The target is a phosphoesterase from a Clostridia bacterium, possibly one domain of the full protein.

Target sequence: MTIVVASDSHYARAMLMNLAEEIRRRGDIDAVIHLGDMEGDAEWLRGRLTIPVYSVPGNCDMKFNAPAEVVATLGGVKVMMCHGHAQRVKYTLDPLAYRAMELGVSVALFGHTHARCLRNEGGVLLLNPGALKDGRYALIEIENGDIKMPRLLEL

Its site combines helical residues (R13, A14, M15, M17, N18, E21, G40, E43, W44, R48) with loop residues (H10, Y11, A12, M38, C60, K63, F64). Every structure and outcome here is computed, not measured.

The binder is an 88-residue helical minibinder. Each candidate changes the running best and is compared with it, beginning from this sequence: MTPEELFKKFSQEEREFLLSMVEAGVRAGDDDLSEEESAALYKKYFEEMSERLDAIVESLTKEEQKIYDELMQQLHEAKQEERKRRKQ

Co-folded model of the target and the binder:
């Protein structure tokens, strides 16, 4: 199972088109996760792709009662998804890491900082793909219920 | 080419459209909107305007598309700063 992780596209329509083109070119992508800023960009992807698009709102996405944190089991792996603004990731990753360990997830996905991050904290991978507006995204591969080391990529 | 040079290459009608897209996107994030008002702006932004925006972006060269994304970032930032000043 191969998943594209993107964040912080901020209305970069040309970069969104490049990502969608790369997904179609590869043909092996099973899902996309968009980590917010902007929810409308995730909705654009959802309308243009035939694979599932998961999304969470960012700090620029005001939505009443929208969940800021989602936990899903993908290919037998528990995955936490958030934008990171509510977890104060610009200040420190400690609250995010603590929450992820509390939830028992294997990976916590976040954005907001526009900076790539791949760090292991207490057996949890903390992954920020960087900003899609800058051409940055990540791949997660899950095989036999195990997450492979994520790949940080550029378009 | 600079983002300003690219913006000037668009027709007046296209420039007005791009500015209206920027305004709609910035307004959709306003704290003072009800959930219904925000949803209406998102619907307009994505259903009514998106295909025209796609056509504009698809007409650009790949090099111009990179500059286009930079231009849109600059326009969004300028509109956000303008709205912040007016709220003071």

What do E35K and E58A, both in the binder's helix 3, do to the starting design?

Result: Predicted binding is reduced. E35 rests against target F64, whereas lysine only grazes target N65. Alanine gives up E58's contact with target M17. Either loss could be responsible.

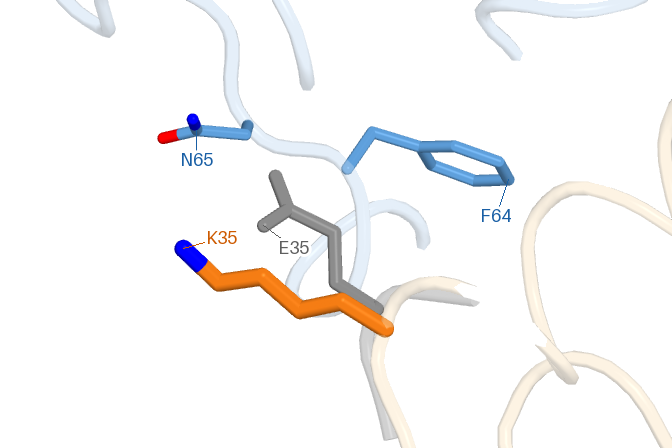
E35K near target F64 and N65, with the old side chain gray, the new one orange and target residues blue. Only one of the repeated predictions is pictured each time, with dashes for its possible hydrogen bonds; the discussion ignores those that don't recur across predictions.

How do F46W and E58S fare in the same helix?

Result: The modelled interaction gets weaker. Tryptophan keeps F46's contact with target G40 and adds target Y11, but serine hardly reaches target M17, and binder Q73 loses its hydrogen bond to the target H10 backbone. Both candidates that shorten E58 do worse, though neither isolates it.

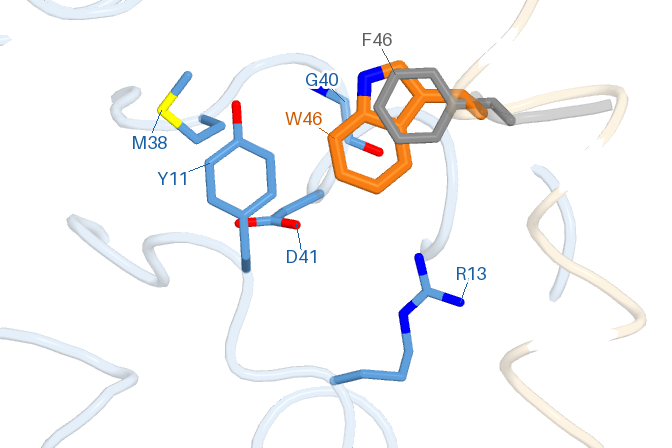
F46W with target Y11, R13, M38, G40 and D41.

What follows from adding acids to helix 3 with Y42E and S50D?

Result: The pair is computed to be unfavorable. Y42's faint contacts with target G40 and D61 disappear. Position 50 trades a hydrogen bond to target R13 for a salt bridge, and binder E35 gains a hydrogen bond to target N65. These contacts do not readily explain the decline.

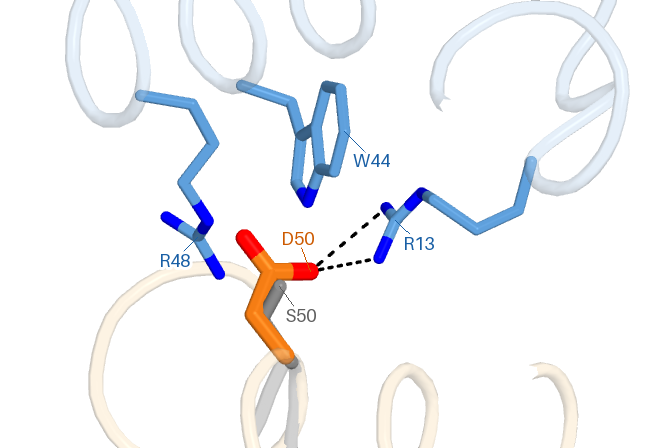
S50D with target R13, W44 and R48.

What about D54P alone, in helix 3?

Result: It is predicted to destabilize the complex severely, and the binder cannot be placed reliably. D54 forms salt bridges with target R13 and R48, hydrogen-bonds to target W44, and lies against W44 and M17. Proline removes the charge and tends to disrupt helices, so both probably matter.

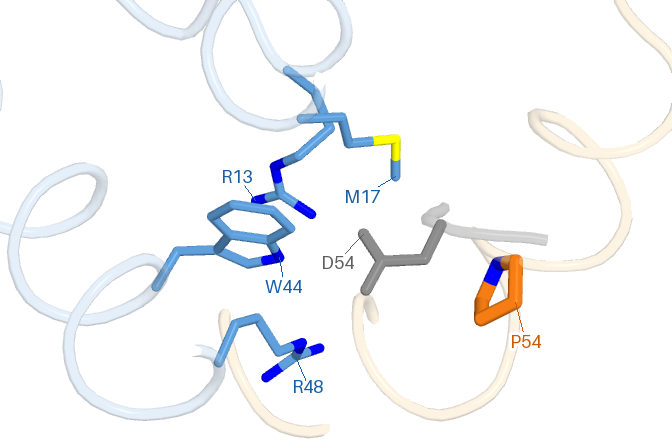
D54P laid onto the earlier pose, with target R13, M17, W44 and R48.

How does the neighboring change L53Q compare?

Result: Predicted binding is improved, making this the running best. Both leucine and glutamine lie against target R13, and the backbone of binder D30 gains a hydrogen bond to target K63. A flexible, polar side chain may suit the charged arginine better, although the local contacts show no clear difference.

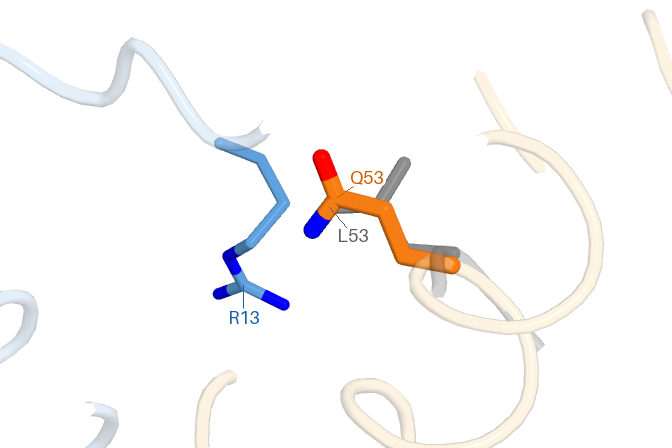
L53Q beside target R13.

With Q53 in place, what do the loop change D31P and the helix 3 change S50N bring?

Result: The modelled interaction gets stronger, and both are carried forward. D31 only brushes target K63, while proline settles against target M62. S50 hydrogen-bonds to target R13 and R48 in the preceding design; asparagine keeps the R13 bond and adds contact with target W44. Binder D30 loses its bond to target K63, and binder Y45 leaves target Y11. The new packing may outweigh those losses, but neither change can be credited alone.

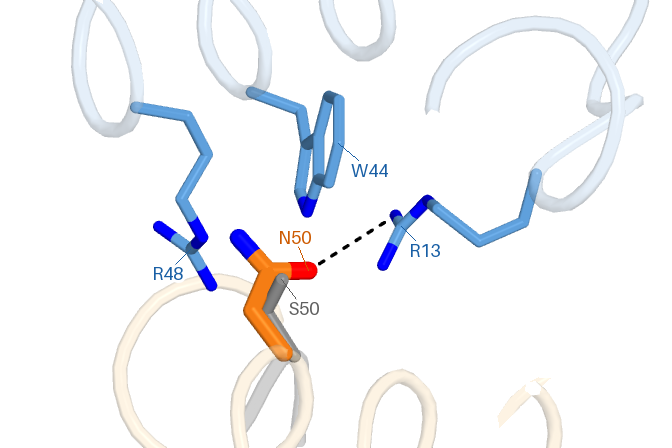
S50N with target R13, W44 and R48.

What happens when L33A in the loop joins D69E and M72L in helix 4?

Result: Predicted binding falls sharply, with no dependable arrangement of the complex. In the running best, L33's backbone hydrogen-bonds to target K63, and M72 skims target Y11. D69 nestles against target A12 and A14 and hydrogen-bonds to the backbone of target R13, A14 and M15. This resembles an aspartate capping the start of a helix, a geometry that the longer glutamate may miss, though the other changes could contribute.

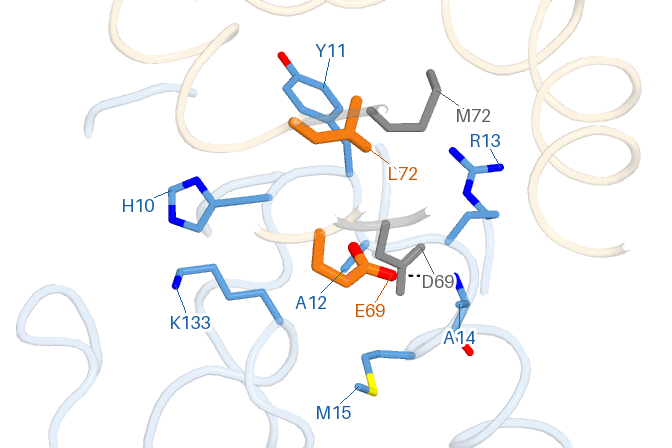
D69E and M72L with target H10 through M15 and K133.

How does the binder respond to A28E in helix 2, with E51L and D54R in helix 3?

Result: The set is computed to be highly unfavorable, leaving the binder's position uncertain. A28 has only marginal contact with target K63, but E51 pairs with target R48, and D54 with both R13 and R48. Removing both acids and setting an arginine beside two others plausibly turns attraction into repulsion.

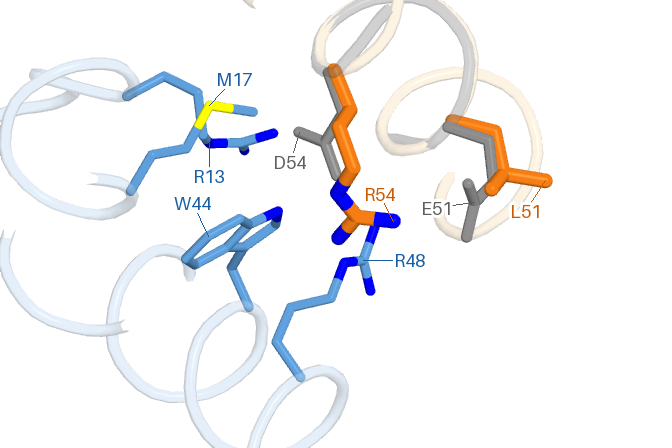
D54R and E51L laid onto the earlier pose, with target R13, M17, W44 and R48.

What is the effect of D30P and L33K in the loop, with Y68I in helix 4?

Result: They are predicted to diminish binding. The binder shifts, and position 33 loses its backbone bond to target K63. Faint contacts move from target K63 to F64 at position 30, and from target R13 to A14 at position 68. Binder Q53 gains a hydrogen bond to target R13, but binder S38 leaves target K63 and binder K62 loses its bond to target N18. The cost seems spread across the interface.

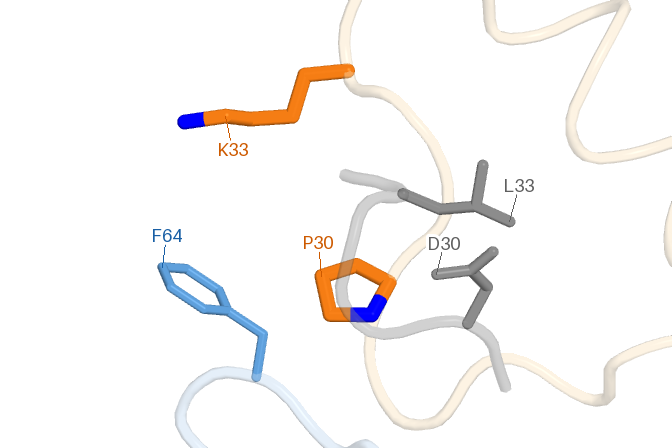
L33K and D30P near target F64, with the old binder laid onto the new pose.

What does D69F do by itself?

Result: The modelled interaction gets far weaker, and no trustworthy placement emerges. Phenylalanine is bulky and cannot accept the target backbone's hydrogen bonds as aspartate does. As a single change, it shows that position 69 matters in its own right.

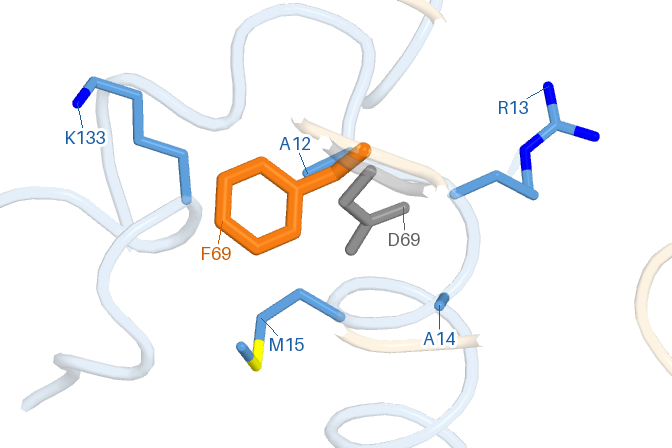
D69F laid onto the earlier pose, with target A12 through M15 and K133.

How do A28H in helix 2 and Q65E and D69E in helix 4 perform together?

Result: Predicted binding is greatly reduced, and the docking is unresolved. Beforehand, A28 grazes target K63 and Q65 rests on target A14. Both candidates containing D69E lose heavily, hinting that negative charge is insufficient without the right length, although each has other changes.

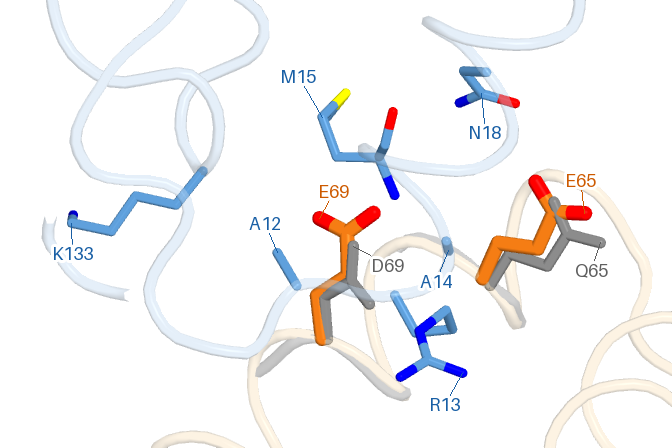
D69E and Q65E laid onto the earlier pose, with target A12 through M15, N18 and K133.

What comes of Y42H in helix 3, with D69K and Q73S in helix 4?

Result: The trio is predicted to destabilize the complex greatly, with no settled binding mode. In the running best, Y42 lies against target F64, and Q73 lightly contacts target H10, A12 and K133. Lysine at 69 is a likely cause, since it offers a positive hydrogen-bond donor where the target backbone needs an acceptor.

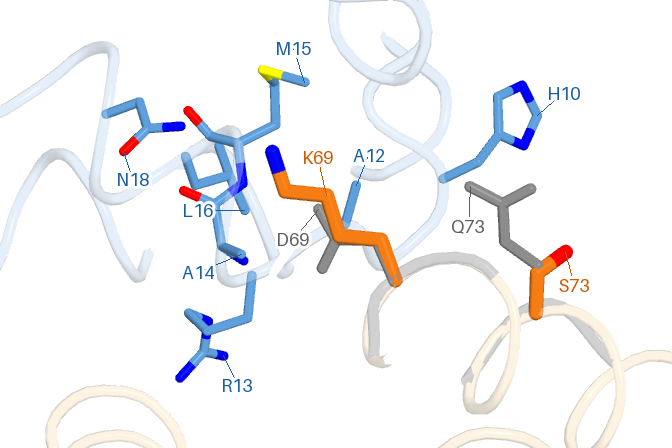
D69K and Q73S laid onto the earlier pose, with target H10, A12 through L16 and N18.

What if two positions become asparagine, through Q53N and D69N?

Result: This is computed to be very unfavorable, and the binder's location is unclear. The shorter side chain at 53 may fit less well against target R13. At 69, asparagine keeps aspartate's size but loses its charge and one acceptor oxygen, which could weaken the cap. The two effects cannot be separated.

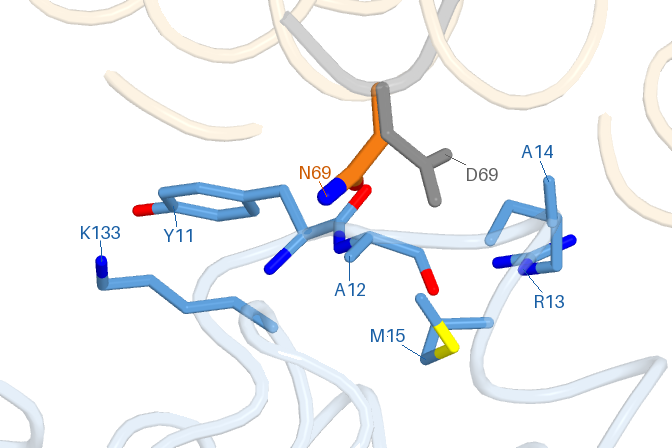
D69N laid onto the earlier pose, with target Y11 through M15 and K133.

How does Q53F fare alone?

Result: Predicted binding drops steeply, with no reliable model of the complex. Aromatic rings can stack with arginine, but this one may crowd target R13, which binder N50 and D54 also engage. Leucine and glutamine both fit here, suggesting a limit on bulk or shape.

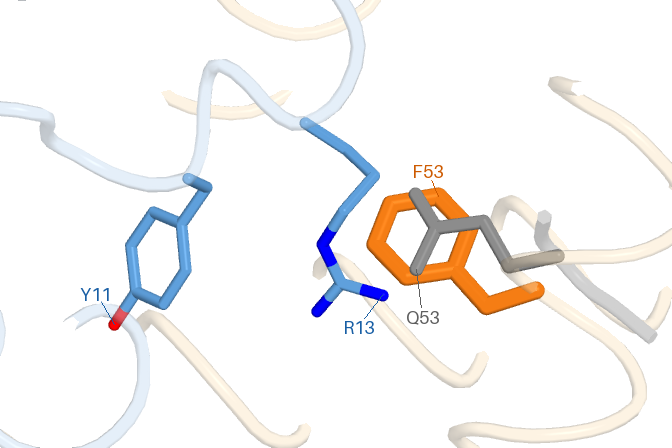
Q53F with target Y11 and R13.

What do G25L and G29R in helix 2 do together with E51D in helix 3?

Result: They are predicted to boost binding, and all three are kept. In the preceding design, G25 has no lasting target contact and G29 only brushes target K63. Now leucine meets target Y11 and arginine lies along target M38. Binder Y45 gains a hydrogen bond to target R13, and binder F46 gains contact with target E43. Position 51 loses its salt bridge to target R48, which therefore appears dispensable. Filling the space beside the glycines probably helps, though no change is isolated.

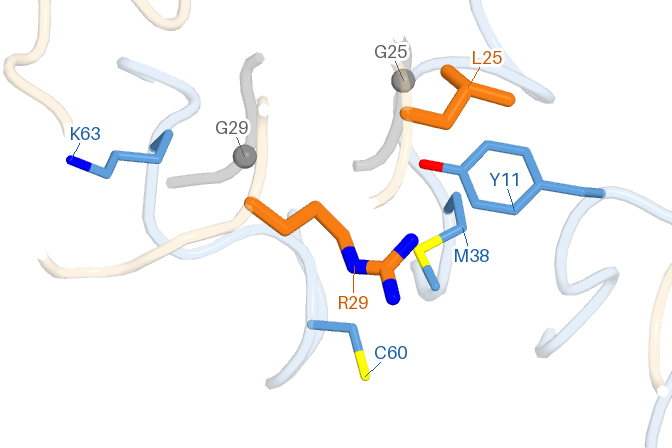
G29R and G25L with target Y11, M38, C60 and K63.

This last candidate is the overall best, carrying G25L, G29R, D31P, S50N, E51D and L53Q. Its interface is confidently modelled, and its predicted binding is far better than the starting design's.

Final sequence: MTPEELFKKFSQEEREFLLSMVEALVRARDPDLSEEESAALYKKYFEEMNDRQDAIVESLTKEEQKIYDELMQQLHEAKQEERKRRKQ

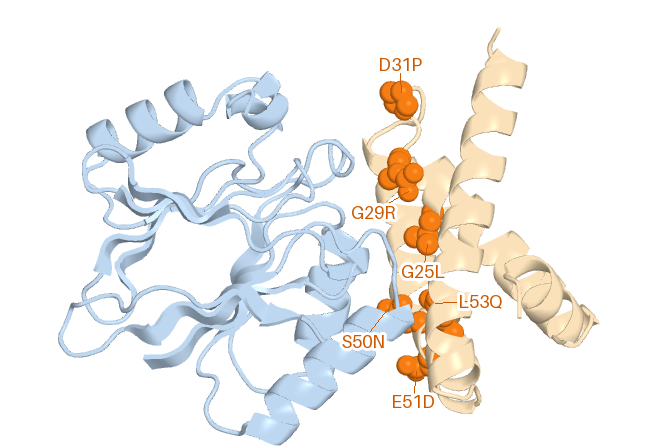
The final complex, with the target pale blue, the binder pale orange and side chains that differ from the start as orange spheres.

The predictions favor a binder anchored by two aspartates: D54 between target R13 and R48, and D69 against the backbone of target R13 through M15. Around target R13, they favor glutamine at binder position 53, with asparagine at 50 as part of a successful pair. Binder V57 and E58 cover target M17, K62 reaches target N18 and E21, and Y42 meets target F64. Side chains that cover target Y11 and M38, such as binder L25 and R29, accompany a further predicted gain.

The predictions argue against proline at binder position 54 and phenylalanine at 53 or 69. From combined changes, they also caution against other replacements of either anchoring aspartate, shortening E58, or disturbing the binder loop's backbone bond to target K63.